# Side-chain chemistry at a nanobody interface with a DUF6228 family protein

The site on this DUF6228 family protein poses a mixed chemical problem. Its strands carry tryptophan, leucine, threonine and glycine, while its loops bring both acidic and basic groups. A binder must cover nonpolar surface without stranding those charges away from water or a partner.

Target sequence, possibly one domain of the protein: MSPRPPEAGAAARLVVRCGNAPGVRVTLGDRRRPDEDTVAFSVRLRGEGLSAKVDDVGLWVWDEDRLPDFFDGLAADVRGWSGERRWTGHRLALSAVFAPGGRVGLTWTVRPRLPAGASWEAALTTWLDAGRQTADLAAGLRGFLGRPYGAA

Starting nanobody: QVQLQESGGGSVQAGGSLKLSCAASGRTFDIYTIGWFRQAPGQDREFVATIFRTGGTAYADSVKGRFTISRDNAKNTGYLQMNSLKPEDTAVYYCAAAAGIQSKTEEFYDYWGQGTQVTVSS

Computed backbone of the complex, before any changes:
Amino acid sequence: MSPRPPEAGAAARLVVRCGNAPGVRVTLGDRRRPDEDTVAFSVRLRGEGLSAKVDDVGLWVWDEDRLPDFFDGLAADVRGWSGERRWTGHRLALSAVFAPGGRVGLTWTVRPRLPAGASWEAALTTWLDAGRQTADLAAGLRGFLGRPYGAA
Amino acid sequence: QVQLQESGGGSVQAGGSLKLSCAASGRTFDIYTIGWFRQAPGQDREFVATIFRTGGTAYADSVKGRFTISRDNAKNTGYLQMNSLKPEDTAVYYCAAAAGIQSKTEEFYDYWGQGTQVTVSS
């Protein structure tokens, strides 16, 4: 019997590439459902001199401050915003700034749970064009997370 | 860092009630989800209840209608009201906290109390 395929409509991973630096990327993968209300996945940051992965980033499907809604908001505001827009979740935080030329700097910060009080965090910024690329990211995230996140 | 301490455990007869408290120190309580888990002798630790920072709750099926989770952010304290207690509720009860998530799965809770014993005799 073949391994069970992913859920219908769910992509196996999401890769976010920095527009001017193709070796700089963020990958979401290893999506699973540890219980009926939780989606979990890994986040990997890669750049020159940086390789970091945090397993078991979790989202609760009933959150009022939802990650898909954060990305939808970035995509909708193609004319920009001042200051920093933030989303903070479990072991993952995002910060977005709007720069001249219609560019969005999206900083991904990850913090693993480590034994014996050990700690690190890593951060990586991916630059995306406002409009098409931020819309592709928002749609890609919903496709990666699947139901209930991937449908209205 | 947050530190958690449970209180309110003890012995009661079946049908009785207890109220557990989870006092937090170190940081403001209001950014954390609070969860309660329990472990009976010889069993895996199991989920009991959770309350999100803004008040949303979830319960294990075995305790729905009998237990109520609540929080008082001004006092940095979470609570578990346990009514209609049964001998199978006998366990060590643990308070746990997580930032940025609510879950029935213990692996997402980063901070844990040392536990308080609840014993329900028939």
């Amino acid at each position: 019997m073949s391994p069970r395929p992913p859920e219908a409509g769910a992509a196996a991973r999401l890769v976010v590439r920095c527009g001017n630096a193709p070796g700089v990327r963020v990958t979401l993968g290893d999506r699973r459902r540890p219980d009926e209300d939780t989606v979990a996945f890994s986040v990997r940051l890669r750049g020159e001199g940086l390789s970091a992965k945090v397993d078991d980033v979790g989202l609760w499907v009933w959150d009022e401050d939802r990650l898909p809604d954060f990305f939808d908001g970035l995509a909708a505001d193609v004319r920009g915003w001042s200051g920093e827009r933030r989303w903070t979740g479990h072991r993952l935080a995002l910060s977005a700034v709007f720069a001249p030329g219609g560019r969005v700097g999206l900083t991904w910060t990850v913090r693993p749970r480590l034994p014996a009080g050990a700690s690190w965090e890593a951060a990586l910024t991916t630059w995306l064009d406002a409009g098409r690329q931020t819309a592709d990211l928002a749609a890609g995230l919903r496709g990666f997370l699947g139901r209930p996140y991937g449908a209205a | 860092q947050v530190q958690l301490q449970e209180s309110g455990g003890g012995s009661v007869q079946a049908g009785g009630s207890l109220k557990l408290s989870c006092a937090a120190s170190g940081r403001t309580f209001d950014i954390y989800t609070i969860g309660w888990f329990r472990q009976a002798p010889g069993q895996d630790r199991e989920f009991v209840a959770t309350i999100f920072r803004t008040g949303g709750t979830a319960y294990a099926d075995s305790v729905k209608g009998r237990f109520t989770i609540s929080r008082d952010n001004a006092k940095n304290t979470g609570y578990l009201q346990m009514n209609s207690l049964k001998p199978e509720d006998t366990a060590v009860y643990y308070c746990a906290a997580a930032a940025g998530i609510q879950s029935k799965t213990e692996e997402f809770y980063d901070y844990w109390g040392q536990g308080t014993q609840v014993t329900v005799s028939s």

Structures and binding outcomes here are all computed, with no measurement behind them. Numbering is sequential along each chain and follows no antibody scheme. Each trial alters the template, meaning the best design so far. Changes always refer to the binder and lie in its CDR3 loop unless noted.

## Trial 1

The changes are I31R, G100I and Q102M. I31, in CDR1, has no persistent target contact, G100 forms a backbone-to-backbone hydrogen bond with target H90, and Q102 rests against target W60. The variant is predicted to bind about as well as the starting design, which remains the template. R31 finds no steady partner, I100 trades the hydrogen bond for contact with target G89, and M102 still meets W60. Gains and losses may cancel.

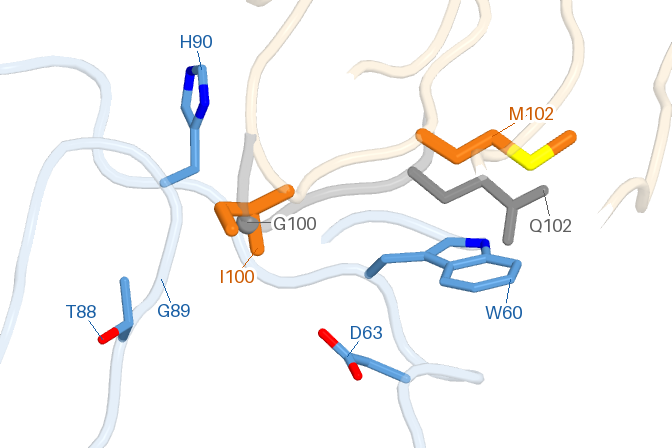
G100I and Q102M near target W60, G89 and H90, with old side chains in gray, new ones in orange and target residues in blue. Here and below, any dashes link polar atoms that lie close in one sampled model; the description keeps to bonds found in a majority of the models.

## Trial 2

A99G, Q102P and Y109E alter a residue grazing target G89 and H90, the contact with target W60, and a backbone hydrogen bond to target R113, respectively. Together they are predicted to destabilize the complex. No reliable binding geometry emerges. Glycine loosens a backbone and proline restricts it, so the loop may be reshaped, but no single change can be blamed.

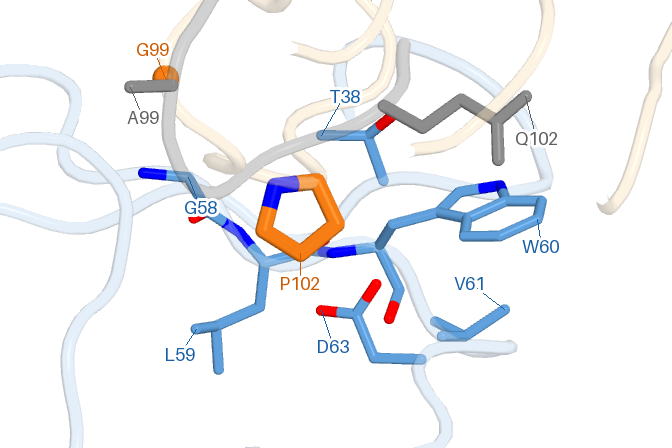
Q102P and A99G near target L59 and W60, with the variant overlaid on the template's pose.

## Trial 3

R53T replaces a CDR2 residue with no lasting target contact, and D110E lengthens the acid that forms salt bridges with target R91 and R113. The pair is predicted to bind worse, and its placement is uncertain. Glutamate keeps the charge but may misplace it, although R53T could also be responsible.

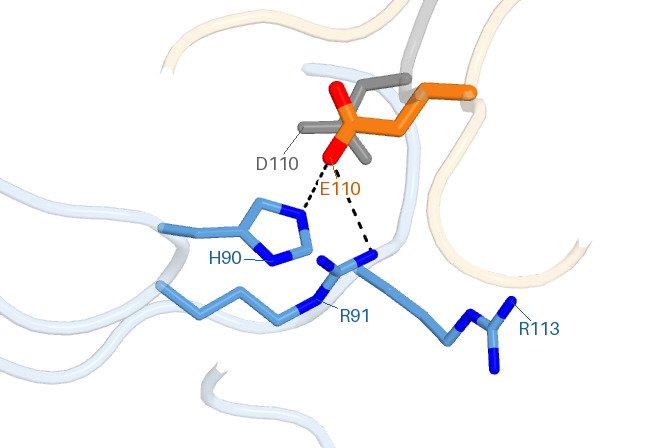
D110E beside target H90, R91 and R113.

## Trial 4

Y109N acts alone on a residue whose backbone hydrogen-bonds to target R113. The variant is predicted to bind worse and cannot be positioned with confidence. Asparagine could make the same backbone bond, so the contacts do not explain the loss. The tyrosine ring may help support the loop.

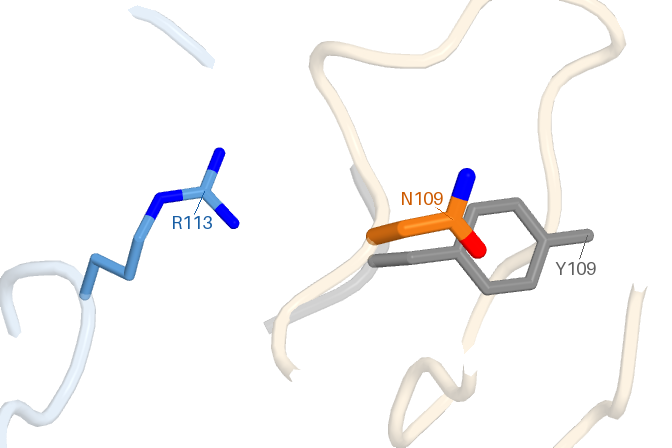
Y109N near target R113.

## Trial 5

This trial combines A99S, F108L and D110R. A99 skims target G89 and H90, while D110 pairs with target R91 and R113. F108 lies against target P34, T38, A40, D56, G58 and H90, with a backbone hydrogen bond to H90. The combination is predicted to destabilize the complex, leaving the pose unresolved. Placing arginine opposite arginines is a plausible cause, though it is not tested separately.

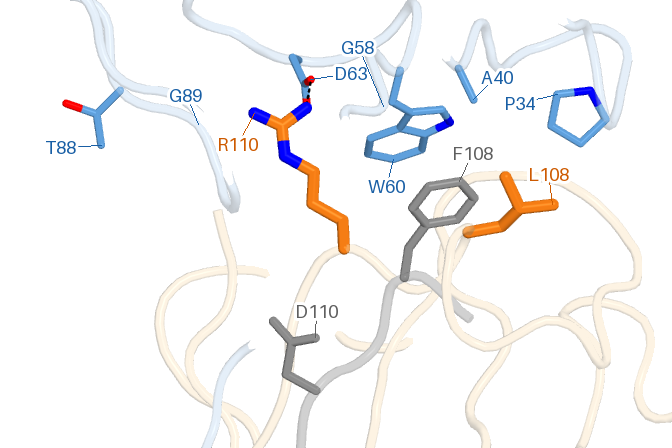
F108L and D110R, with target P34, A40, G58 and W60 among the residues drawn.

## Trial 6

S103R replaces a small hydroxyl side chain that hydrogen-bonds to target D35 and T38. Despite the acidic neighborhood, the variant is predicted to bind worse. It yields no dependable model of the interface. Arginine is probably too long for a spot where serine bonds at close range, so complementary charge alone seems insufficient.

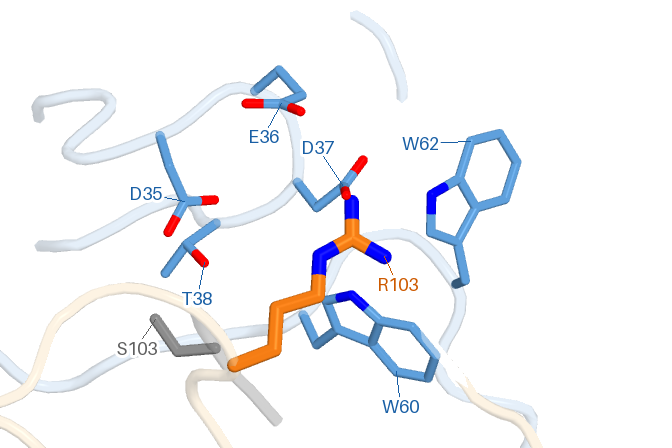
S103R near target D35, E36, D37 and T38, overlaid on the template's pose.

## Trial 7

Q102W, K104V and F108D come together. Q102 touches target W60, and F108 covers the patch from target P34 to H90. K104 forms salt bridges with target E36 and D37 and a backbone hydrogen bond to D35. This variant is predicted to bind far worse, with no trustworthy pose. It removes a complementary charge, adds bulk beside W60 and puts an acid near target D56, any of which could contribute.

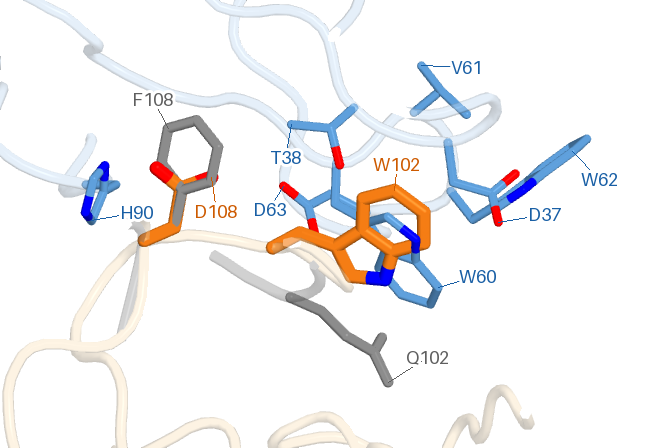
F108D and Q102W near target T38, W60 and H90, superimposed on the template's pose.

## Trial 8

A99D puts an acid where alanine only brushes target G89 and H90. Predicted binding is essentially unchanged, and the template is kept. D99 makes the same faint contacts, while binder D110 gains close contact with target R113. Position 99 appears peripheral enough for the new charge to stay solvated.

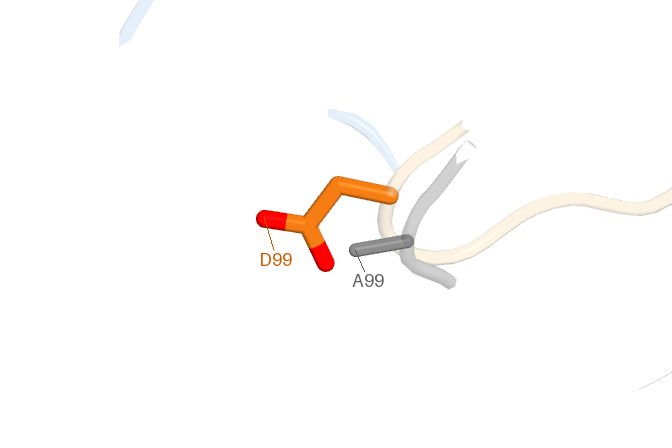
A99D, with no target residue close enough to draw.

## Trial 9

I101T shrinks a side chain nestled against target G58, L59 and H90, and D110E extends the partner of target R91 and R113. The changes are predicted to destabilize the complex, whose arrangement becomes uncertain. Threonine offers less nonpolar surface, but D110E also appears in the unfavorable trial 3, so the cost cannot be assigned to position 101.

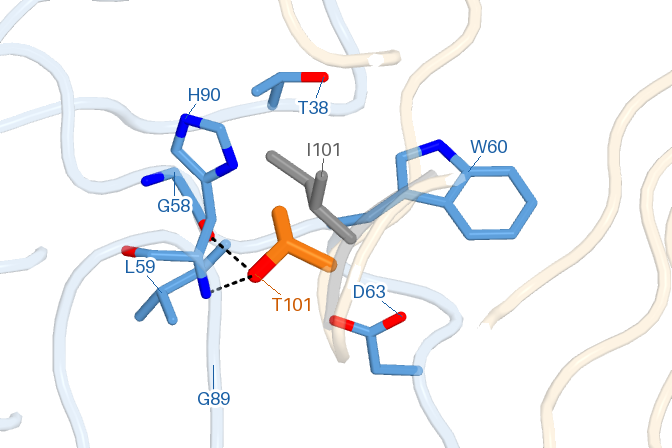
I101T beside target G58, L59 and H90.

## Trial 10

The changes are I101Q, S103N and T105L. I101 contacts target G58, L59 and H90, S103 hydrogen-bonds to target D35 and T38, and T105 touches target P34 while hydrogen-bonding to D35. The variant is predicted to bind worse, and no convincing pose is found. Making a nonpolar contact polar while removing the hydroxyls beside D35 may mismatch both surfaces.

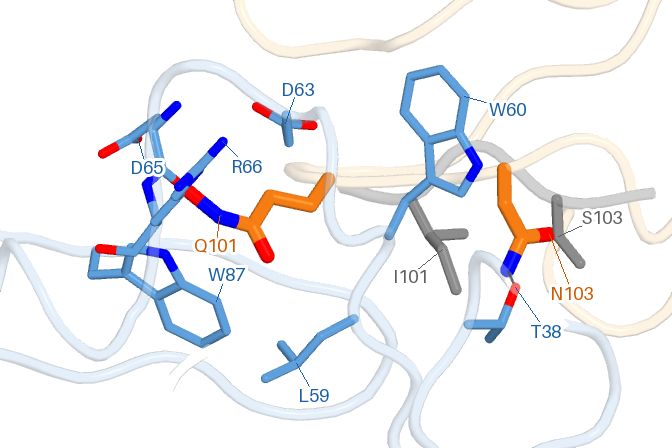
I101Q and S103N near target T38, L59 and W60.

## Trial 11

E106A removes an acid that makes only glancing contact with target R113. This single change is predicted to stabilize the complex, and the variant becomes the template. A106 has no steady target contact, so direct interactions do not explain the gain. Alanine may favor the bound loop shape or relieve repulsion from neighboring binder acids.

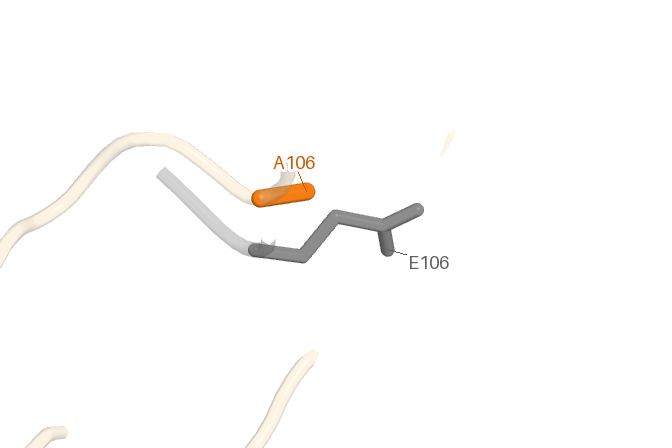
E106A, with no target residue within drawing range.

## Trial 12

A58V, G100T and S103F enlarge small residues. Binder A58, in CDR2, touches target W60, G100 bonds to the backbone of target H90, and S103 hydrogen-bonds to target D35 and T38. The result is predicted to bind far worse than the new template and has no well-defined pose. Crowding at 103 would agree with trial 6, although the other changes may share the cost.

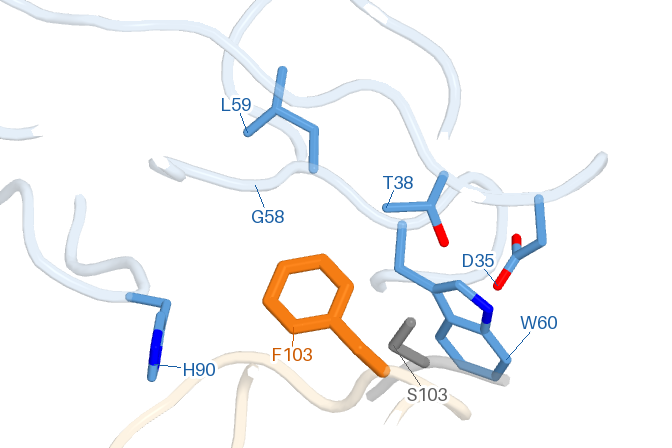
S103F near target D35, T38 and W60.

## Trial 13

G100Q adds a flexible polar side chain at the residue that bonds to the backbone of target H90. It is predicted to destabilize the complex. Q100 lies against target T88 and G89, but that bond disappears, as does the salt bridge from binder D110 to target R113. Binder F52 gains contact with target W60, and F108 a backbone hydrogen bond to H90, apparently without repaying the losses.

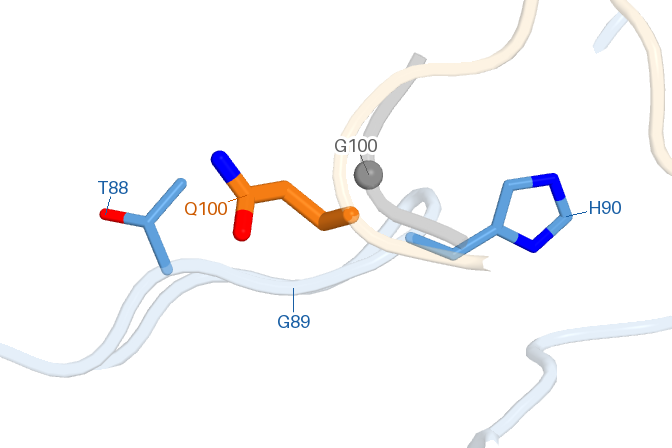
G100Q beside target T88, G89 and H90.

## Trial 14

G100Y and Q102L replace the glycine bonded to target H90 and a glutamine that, in this template, both touches and hydrogen-bonds to target W60. The pair is predicted to bind better and is carried forward with E106A.

Y100 covers target T88 and G89, L102 rests on W60, and binder F52 gains contact with W60 and target D63. Hydrogen bonds are lost, including those from binder S103 to target T38 and binder T105 to target D35. Better nonpolar coverage may outweigh them, since a flat ring can lie close over glycine and leucine suits an indole face. Neither change is isolated.

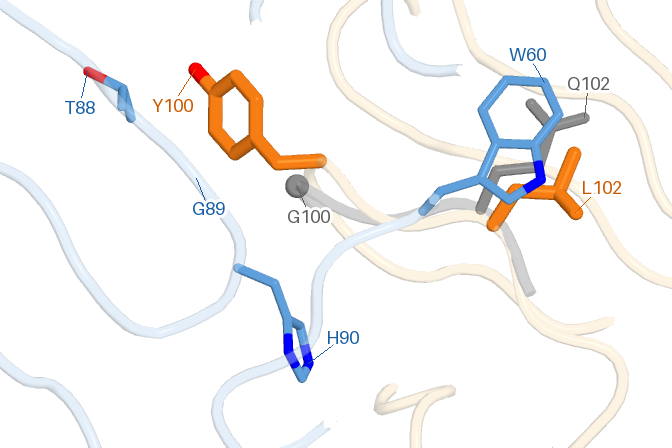
G100Y and Q102L against target W60, T88, G89 and H90.

## Trial 15

F52L removes a CDR2 ring touching target W60 and D63, and T105D puts an acid where threonine meets target P34. These changes are predicted to destabilize the complex severely.

L52 retains only W60, and D105 has no stable contact. Binder I101 loses target L59, and binder S103 and K104 lose their hydrogen bonds to target D35, although binder E107 and F108 gain backbone bonds to target R91 and H90. Repulsion between D105 and the target's acidic loop could explain this shift, but the smaller side chain at 52 may also matter.

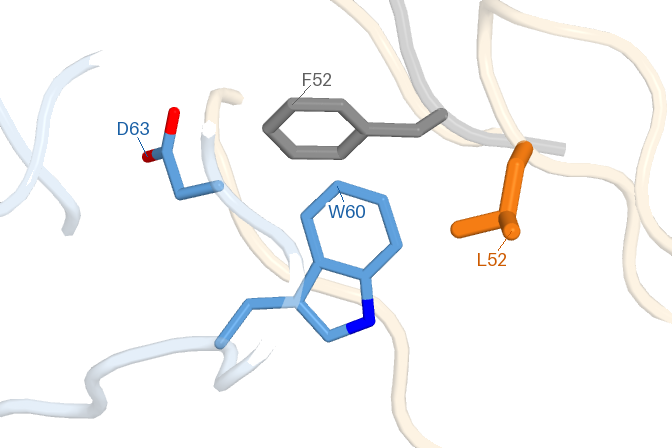
F52L near target W60 and D63.

## Trial 16

This trial joins G56N in CDR2 with L102F and F108L. Binder G56 scarcely reaches target W60, L102 lies against it, and F108 now contacts target P34, T38, A40 and H90. The variant is predicted to bind better and becomes the template.

N56 and F102 both meet W60, while L108 sits against target D56 and H90 and hydrogen-bonds to H90 through its backbone. Binder R53 gains a salt bridge with target D63 as F52 loses touch with it. Binder T105 regains a hydrogen bond to target D35, and E107 a backbone bond to target R91. Fuller enclosure of W60 and a resettled loop may account for the gain. Because leucine is accommodated at 108 here, the loss in trial 5 more likely reflects its companion changes or the different template.

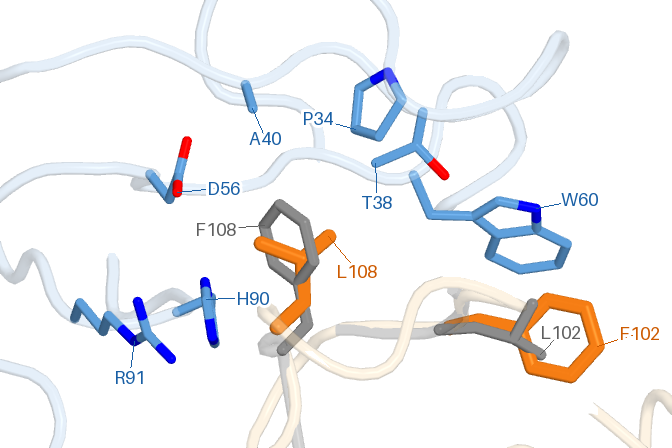
F108L and L102F near target P34, D56, W60 and H90.

## Trial 17

F102L returns leucine to the position where phenylalanine lies on target W60. The variant is predicted to bind about equally well, so the template keeps F102. L102 preserves the contact, and binder K104 gains a salt bridge with target E36. An aromatic ring thus seems unnecessary here, and the gain in trial 16 probably comes from G56N, F108L or both.

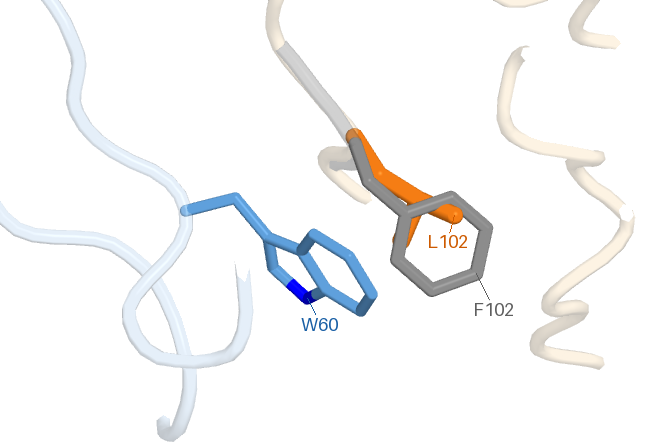
F102L against target W60.

## Trial 18

F102I tests the isomer of leucine at the same contact with target W60. This change is predicted to destabilize the complex. I102 still touches W60 and adds a backbone hydrogen bond to target T38, but binder T105 loses its hydrogen bond to target D35. Isoleucine branches closer to the backbone than leucine or phenylalanine does, which may distort the loop.

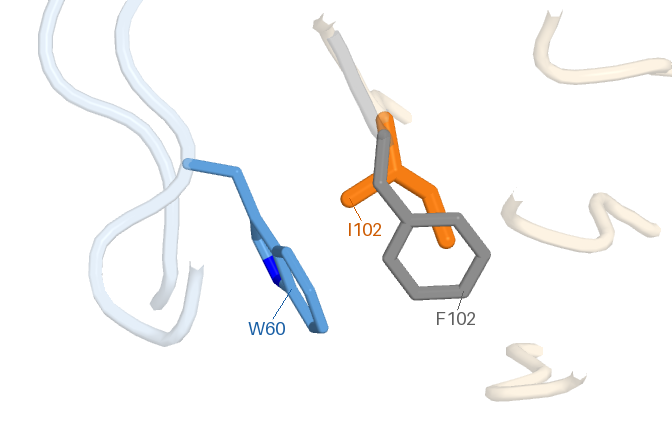
F102I against target W60.

## The resulting design

The best design overall is that of trial 16, which carries G56N, G100Y, Q102F, E106A and F108L. It is predicted to bind far better than the starting nanobody, and its interface is modelled with confidence.

Final sequence: QVQLQESGGGSVQAGGSLKLSCAASGRTFDIYTIGWFRQAPGQDREFVATIFRTGNTAYADSVKGRFTISRDNAKNTGYLQMNSLKPEDTAVYYCAAAAYIFSKTAELYDYWGQGTQVTVSS

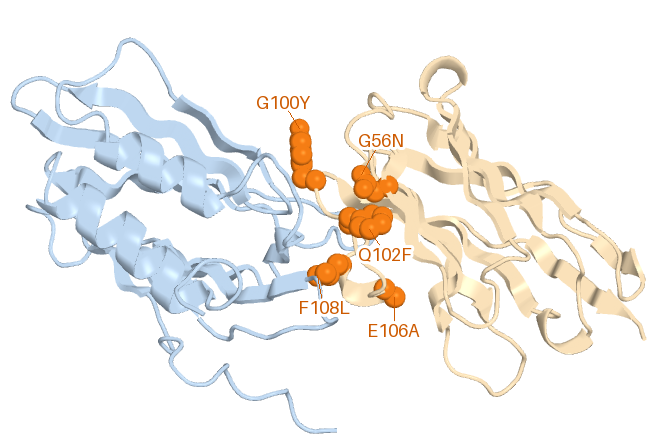
The whole final complex, with the target in pale blue, the binder in pale orange and side chains that differ from the start as orange spheres.

## What this target wants from a binder

The predictions favor surrounding target W60, here with binder F52, N56, I101 and F102. Position 102 accepts phenylalanine or leucine but does less well with isoleucine. Nonpolar I101 also covers target G58, L59 and H90. Tyrosine at 100 appears to suit target T88 and G89, although it enters alongside another change, whereas glutamine there is unfavorable. Position 108 accommodates leucine or phenylalanine against target H90, and binder Y111 meets target L114.

Around this core, the models favor the small hydroxyl side chains of binder S103 and T105 beside target D35. Binder R53 pairs with target D63, and binder D110 with target R91. Alanine is preferred to glutamate at 106 and tyrosine to asparagine at 109, for reasons the contacts leave open.

The clearest warning is against bulk at 103, where arginine alone is predicted to weaken binding. Acids at 105 or 108, proline at 102, and replacements of I101 or D110 also appear only in variants predicted to bind worse, though always in combination with other changes.